User: A cysteine, the second of an adjacent pair, sits on a helix of the target, the type VI secretion system tube protein Hcp from Nitrospinaceae. How does an 87-residue minibinder meet that site?

Target: MAGDMYMEIDGIKGESTDKDHKGWFEIHSYSFAANQPAAATRSTAGGATVERVYLSDFSVTKSMDIGTPDIASACCTGRALKKITISCWRSDTTSAKPTPIEYIKYVLSDAIITNYSVSGGAGDIPNESISFNYAKITWNYLPQKEGGGGKEGNKESGWDLFKNEAV

Starting binder: GDESFRELFEVFYEVMLEAAKEGISFALRADHENRRFIITARNPNGGAVRLVFDEELVRRIRRKRFTREEAERLFRRLLREVRRARS

This is the structural model for those sequences.
Amino acid sequence: MAGDMYMEIDGIKGESTDKDHKGWFEIHSYSFAANQPAAATRSTAGGATVERVYLSDFSVTKSMDIGTPDIASACCTGRALKKITISCWRSDTTSAKPTPIEYIKYVLSDAIITNYSVSGGAGDIPNESISFNYAKITWNYLPQKEGGGGKEGNKESGWDLFKNEAV
Amino acid sequence: GDESFRELFEVFYEVMLEAAKEGISFALRADHENRRFIITARNPNGGAVRLVFDEELVRRIRRKRFTREEAERLFRRLLREVRRARS
């Protein structure tokens, strides 16, 4: 079941009034991927090839809001953003009383905004797409226990692109 | 960020709201190596127009030598051109 998703951009304020995410952005979606380039590994030269894992830019979508001029400006100036946090929530269905839980959190470190786009359509508020390039990404996933009660413990993963190694 | 760029994009925000009603989209892409950025406007029929903020204009904006009136004229011109553009 879809829940709320929030984004914090260090130094840029959004419009969220959520008690735990005041001044954050409310986002509609996110995406990223990890790839190993196959063409570089097909060399017949016989030498060792140092391959970097390529992670796609991290992309989000949201409605235009008060933060839009700052986001566009940051894109144009190449402004360094120390930290970007994406926090994803759902109801905890294993308790007798549904309560919000954060089931995944992404943190991007040393990021820049590489692309900003906006499109309109039906309705009054345009939709925006923002892409981030980053030096490091980590995420924590909280699996939901089958059969009730509590969290299993966080599972942290990540990649440091400058060191080309797992976190 | 830069206050002058924020003010520029406040003007652009108003143009984007008007253009969205007509299905016109915009993409902003920075070319940091050349210290410029590009705004591409695209109409629903596939026509597109690019507006390039070259290094000289970027410098003018940063130094507050690009007025709100100039920004509005520039973005209004972009809107007129994309309305006419053919694929």

Expert: That cysteine is the target's Cys76, and the binder's Phe9, Leu28 and Phe37 gather around it. The binder's first helix lies across the target's helix, while its first strand pairs with the target's strand at Tyr116 and Val118. Every structure and binding outcome here is computed, not measured.

User: Is binding predicted to be lost with A20T?

Expert: No, it is predicted to improve. Ala20, in the binder's first helix, touches the target's Pro126. Threonine keeps that contact and also reaches Ser119, so the slightly larger side chain probably fills spare room. Although the binder's Arg6 slips off Pro69, this becomes the best design so far.

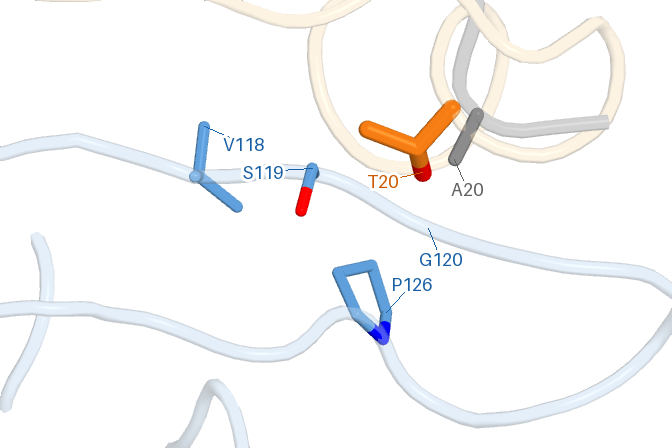
A20T near the target's Val118, Ser119, Gly120 and Pro126, with the old side chain gray, the new one orange and target residues blue. Dashes in these pictures mark polar contacts in a single prediction; only those that persist from model to model count as bonds in the text.

User: Is the R6H variant predicted to be the better binder?

Expert: No, it is predicted to be comparable. On the same helix, Arg6 forms a salt bridge with the target's Asp70, and histidine offers a hydrogen bond instead. That seems an adequate replacement, but with no gain, arginine stays.

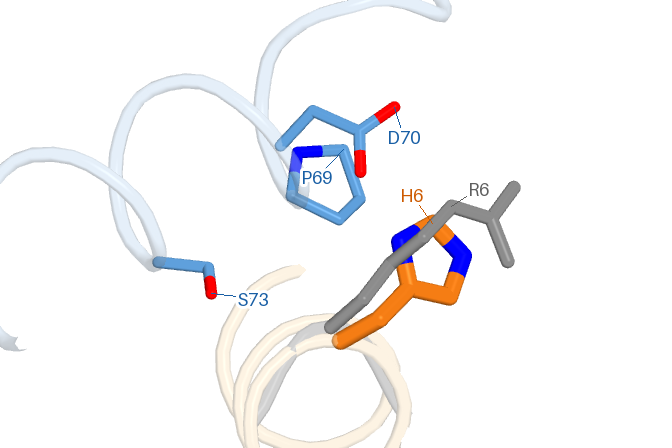
R6H with the target's Pro69, Asp70 and Ser73.

User: With F9M, would the modelled complex be more or less stable?

Expert: More stable. Methionine at this helix position touches the target's Pro69, Ala72, Ser73 and Cys76, just as phenylalanine does, and the binder's Ala30 gains a backbone hydrogen bond to Thr114. A flexible chain may fit against the target's helix better than a rigid ring. Met9 joins Thr20 in the best design so far.

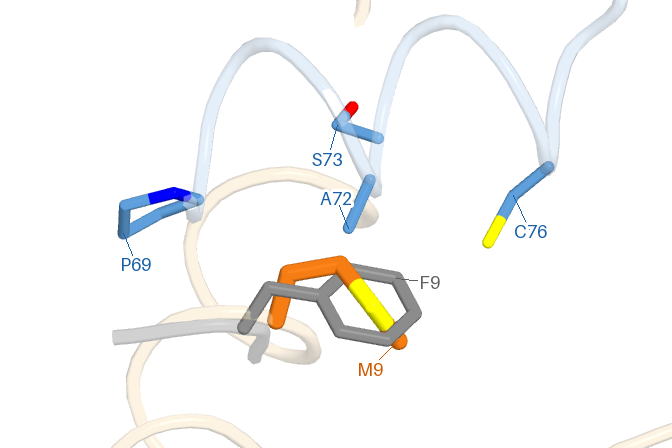
F9M with the target's Pro69, Ala72, Ser73 and Cys76.

User: What is the predicted verdict on F26Y?

Expert: Strongly detrimental. Phe26, in the binder's first strand, rests on the target's Val118 and hydrogen-bonds to its backbone. With tyrosine the binder shifts: that bond moves to Gly120, the ring lies against Ser119 and Gly120, and Met9 loses the target's Ser73 and Cys76. The added hydroxyl may be awkward to accommodate, and new contacts elsewhere do not compensate. Phe26 stays.

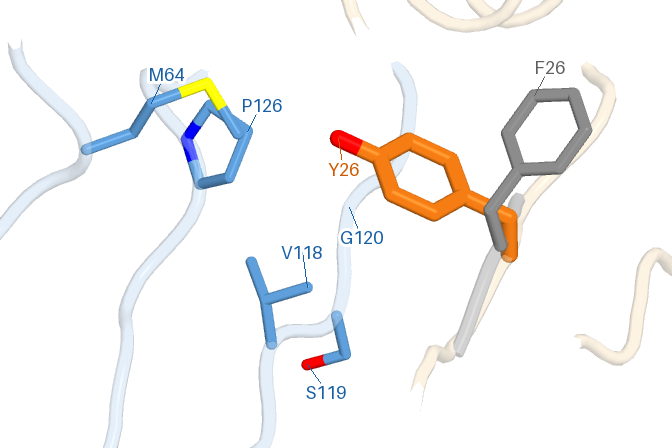
F26Y with the target's Met64, Val118, Ser119, Gly120 and Pro126, the earlier binder overlaid on the variant's pose.

User: If D2T were the only difference from the best design so far, would predicted binding remain the same?

Expert: No, it would decrease. At the start of the binder's helix, aspartate and threonine both only graze the target's Ser73, and the binder's Ala30 even gains contact with Cys75. The contacts do not explain the decline. Asp2 is kept.

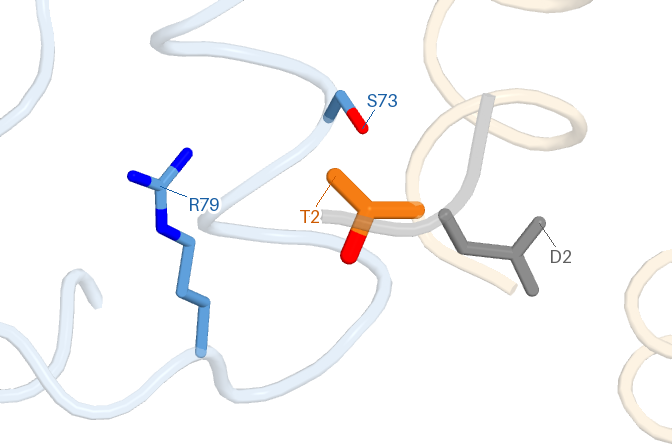
D2T with the target's Ser73 and Arg79.

User: Is binding expected to be lost with F26M?

Expert: Yes, predicted binding declines sharply. Phenylalanine sits against the target's Val118, but the methionine variant has no reliable placement on the target, so its contacts cannot be interpreted. It is dropped.

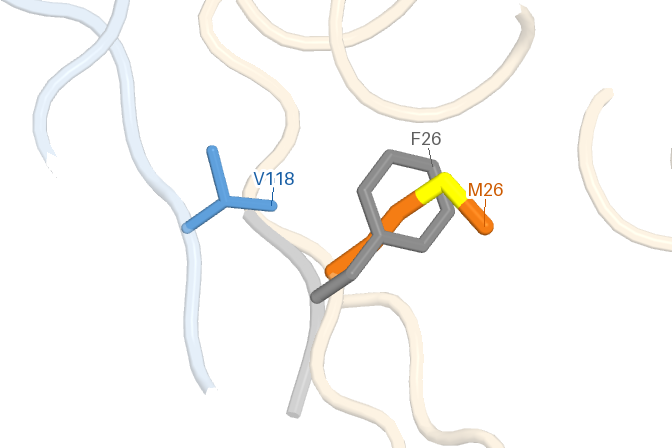
F26M near the target's Val118, the variant overlaid on the earlier design's pose.

User: Is the variant with A30S and F37W predicted to bind better?

Expert: No, much worse. In the binder's first strand, Ser30 loses alanine's backbone hydrogen bond to the target's Thr114 and only brushes it and Cys75. In the second strand, Trp37 still touches Cys76. The lost bond or the bulkier ring could be responsible, and neither substitution is kept.

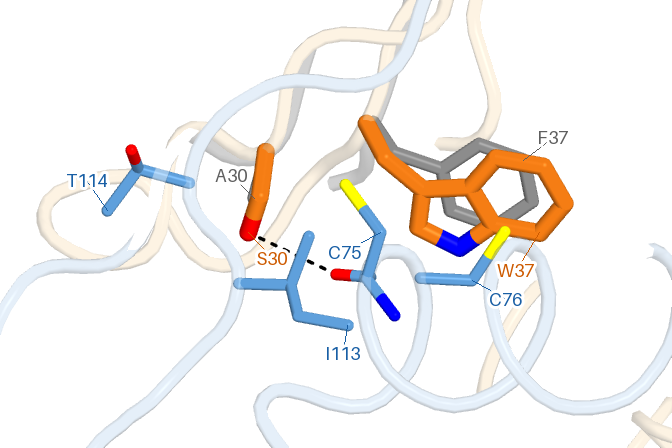
A30S and F37W with the target's Cys75, Cys76, Ile113 and Thr114.

User: Would L28I together with A30P make the modelled complex more or less stable?

Expert: More stable. Like leucine, Ile28 contacts the target's Ala72, Cys75, Cys76 and Tyr116 and hydrogen-bonds to the Tyr116 backbone. Proline has no backbone NH to donate, and Pro30 trades the bond to Thr114 for packing against Thr114 and Cys75. Isoleucine's preference for strands or proline's added packing may help, though their effects cannot be separated. Both enter the best design so far.

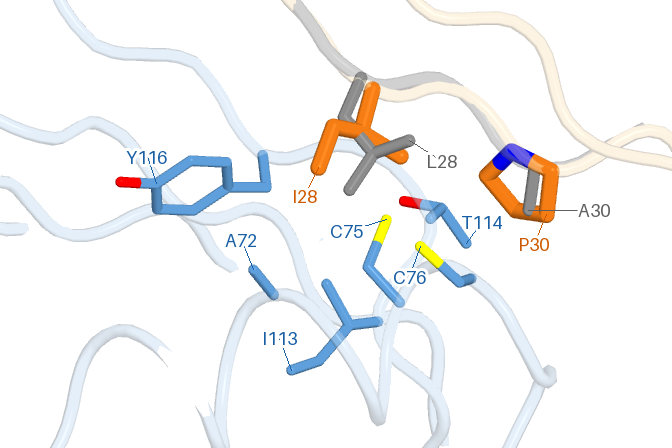
L28I and A30P with the target's Ala72, Cys75, Cys76, Ile113, Thr114 and Tyr116.

User: And the predicted verdict on S25L?

Expert: Strongly detrimental. Leucine, like serine, touches the target's Ser119 from the binder's first strand. However, the binder's Thr20 loses Ser119 and Met16 loses Met64, while Ala27 gains Ser117. A large nonpolar side chain may crowd this polar spot, so Ser25 stays.

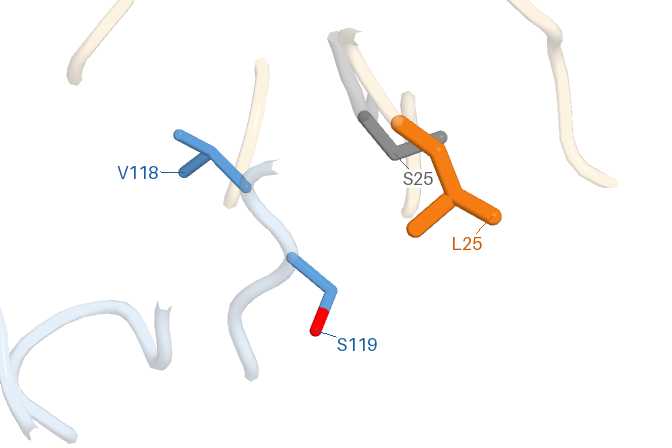
S25L with the target's Val118 and Ser119.

User: If only I28M and R29Q were changed, would predicted binding remain the same?

Expert: No, it would decrease. Met28 keeps isoleucine's partners, and Gln29, like arginine, hydrogen-bonds to the target's Asn115. Around them, the binder's Met9 loses Cys76 and Pro30 loses Cys75, although Phe5 gains Cys76. Packing around the cysteines may be less snug, but neither substitution can be singled out. Both are dropped.

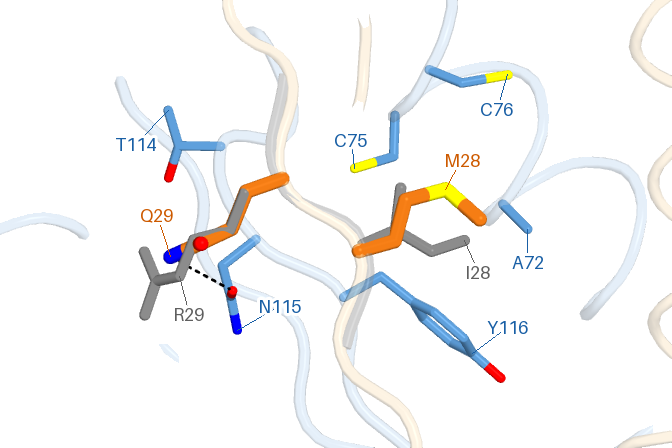
I28M and R29Q with the target's Ala72, Cys75, Cys76, Thr114, Asn115 and Tyr116.

User: Is binding predicted to be lost with E10A and F26Y together?

Expert: Yes, it is predicted to decline. Ala10, on the binder's helix, gives up glutamate's contact with the target's Pro69. This time Tyr26 stays paired with Val118, but the binder's Met16 loses Met64, Tyr116 and Val118 as Tyr13 moves onto Ala72 and Tyr116. Tyrosine at 26 is the likelier cause, given its earlier result alone. Neither is kept.

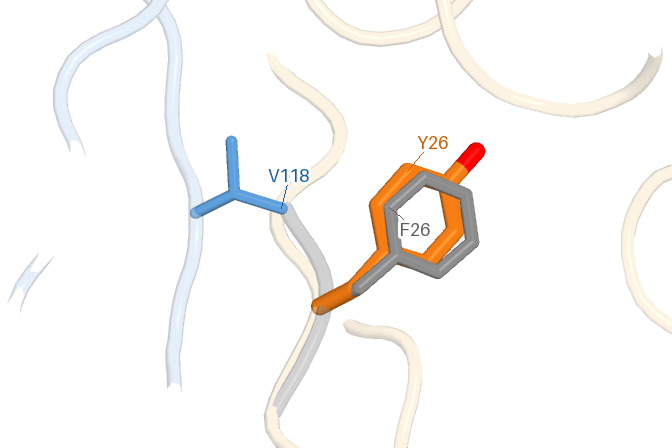
F26Y with the target's Val118.

User: Is the variant carrying F5Y and R6Q predicted to be the better binder?

Expert: No, it is predicted to be far worse. Tyr5 keeps phenylalanine's contact with the target's Thr77 and adds Cys76. Gln6 loses Pro69 and replaces the Asp70 salt bridge with a hydrogen bond. Histidine tolerates losing that bridge, so charge alone is an unlikely explanation, and the blame remains unassigned. Both are dropped.

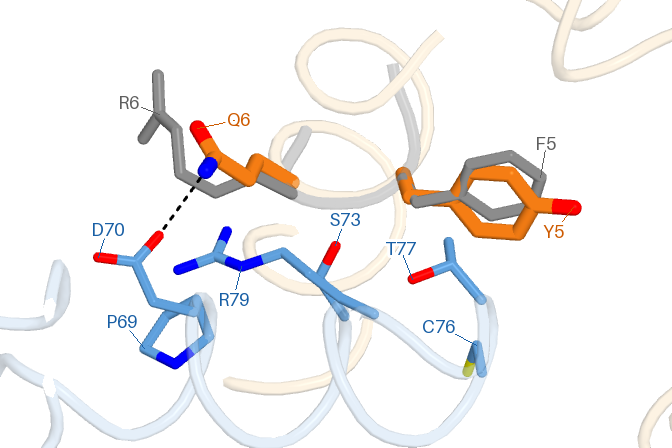
F5Y and R6Q with the target's Pro69, Asp70, Ser73, Cys76, Thr77 and Arg79.

User: Would E10M make the modelled complex more or less stable?

Expert: About equally stable. Methionine leans on the target's Pro69 as glutamate does, which suggests that this contact needs no negative charge. Glu10 stays.

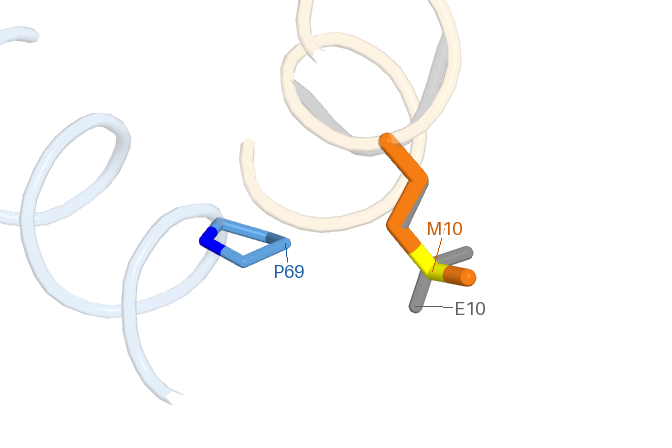
E10M with the target's Pro69.

User: What verdict do the predictions give on I28T?

Expert: Detrimental. Threonine preserves the backbone bond to the target's Tyr116 and still touches it and Cys75, but loses Ala72 and Cys76. Branched like isoleucine, yet shorter and polar, it probably underfills this hydrophobic patch. Ile28 is retained.

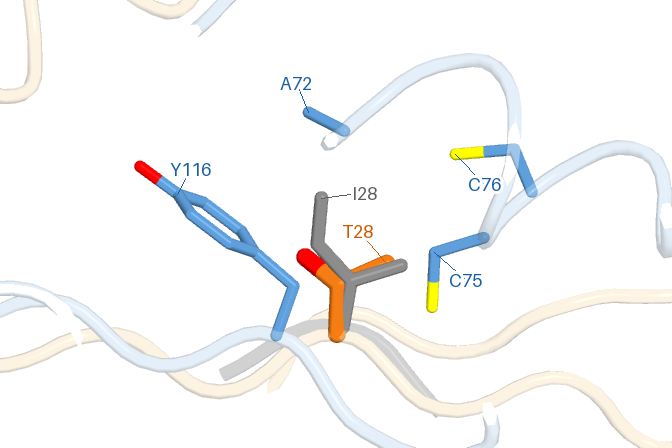
I28T with the target's Ala72, Cys75, Cys76 and Tyr116.

User: With K21P and F37Y as the only differences, would predicted binding remain the same?

Expert: No, it would fall steeply. Lys21 hardly reaches the target's Gly121, whereas Pro21 makes a backbone hydrogen bond with Ala122. Tyr37 keeps the ring contact with Cys76. The contacts show no obvious loss, though proline may strain the binder's helix, or the hydroxyl may fit poorly. Neither is kept.

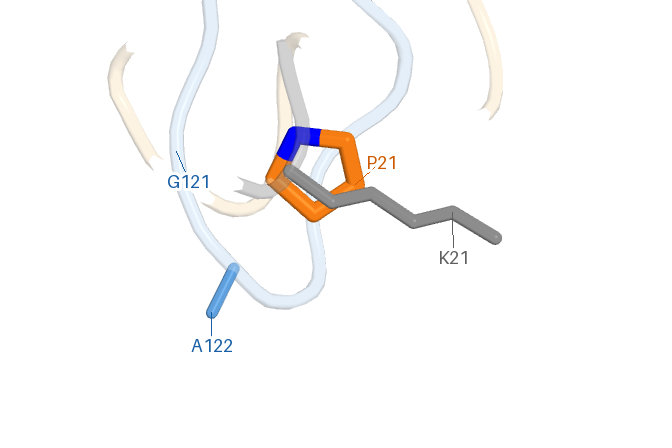
K21P with the target's Gly121 and Ala122.

User: Is binding expected to be lost with R6H and R29T?

Expert: No, it is predicted to hold. His6 keeps the target's Pro69 and again swaps the Asp70 salt bridge for a hydrogen bond, while Thr29 preserves the hydrogen bond to Asn115. Polar partners seem sufficient here, but the best design so far keeps both arginines.

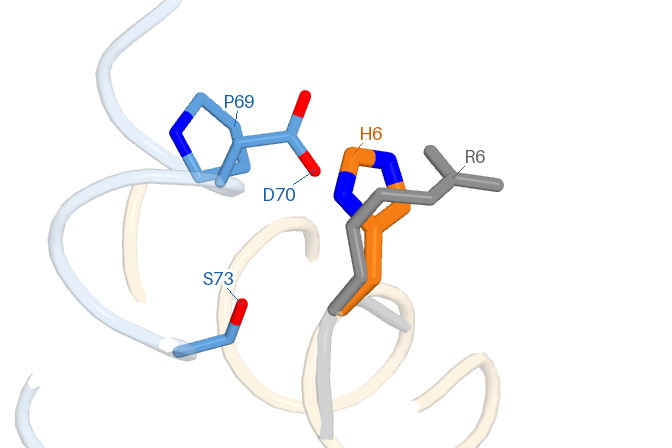
R6H with the target's Pro69, Asp70 and Ser73.

User: Is the variant with E10F and F26A predicted to bind better?

Expert: No, about the same. Phe10 takes over glutamate's contact with the target's Pro69. Ala26 loses the packing on Val118 but retains the backbone bond. The binder's Phe12 now reaches Val118 and Ala27 reaches Ser117, perhaps compensating, even as Met16 loses Met64 and Tyr116. A ring at 26 thus appears dispensable in this combination, which is not adopted.

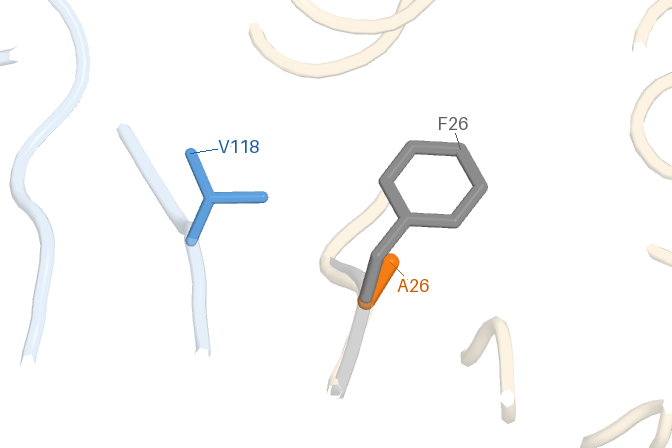
F26A with the target's Val118.

User: Would M16D leave the modelled complex more or less stable?

Expert: Much less stable. Met16 extends from the binder's helix to the target's Met64, Tyr116 and Val118. Aspartate reaches only Val118, and the binder shifts position. Burying a short, charged side chain among these nonpolar groups is probably costly. Met16 stays.

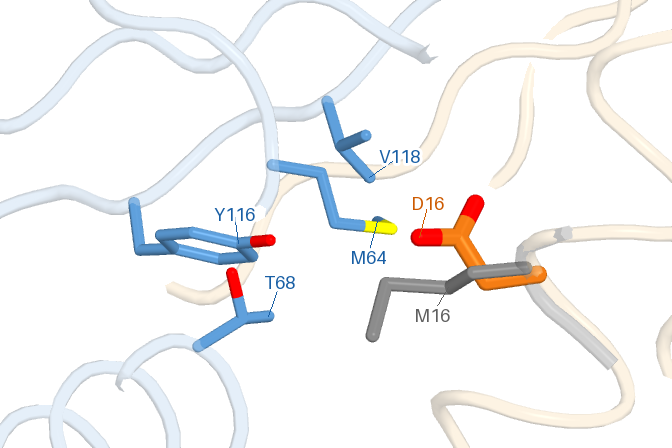
M16D with the target's Met64, Thr68, Tyr116 and Val118.

User: Which design is best overall, and what does this target want?

Expert: The best carries F9M, A20T, L28I and A30P. It is predicted to bind far better than the starting design, with a confidently modelled interface.

Final binder: GDESFRELMEVFYEVMLEATKEGISFAIRPDHENRRFIITARNPNGGAVRLVFDEELVRRIRRKRFTREEAERLFRRLLREVRRARS

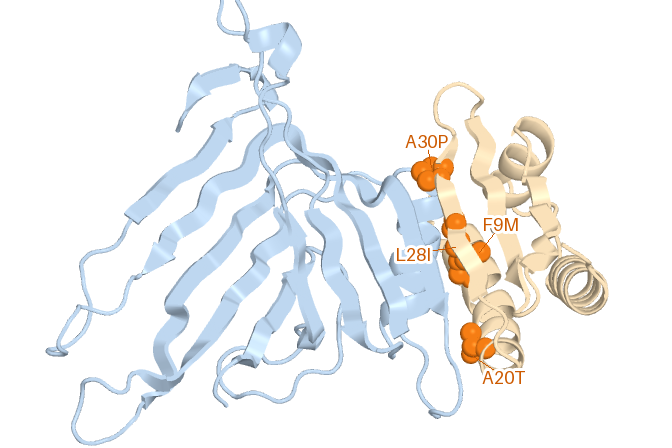
The final complex, with the target pale blue, the binder pale orange and side chains that differ from the start as orange spheres.

The predictions favor close nonpolar packing around the target's Ala72, Cys75 and Cys76, from methionine at binder position 9, isoleucine at 28 paired with proline at 30, and phenylalanine at 37. They also favor methionine at 16 against the target's Met64, Tyr116 and Val118, and threonine at 20 against Ser119 and Pro126. The backbone at 26 and 28 should stay paired with the target's Val118 and Tyr116.

Binder position 6 accepts arginine or histidine facing Asp70, position 10 accepts glutamate or methionine, and position 29 can hydrogen-bond to Asn115 without a charge.

The predictions argue against aspartate at 16, leucine at 25, tyrosine or methionine at 26, and threonine at 2 or 28. Larger or more polar rings at 5 and 37 are also suspect, though they appear only alongside other substitutions.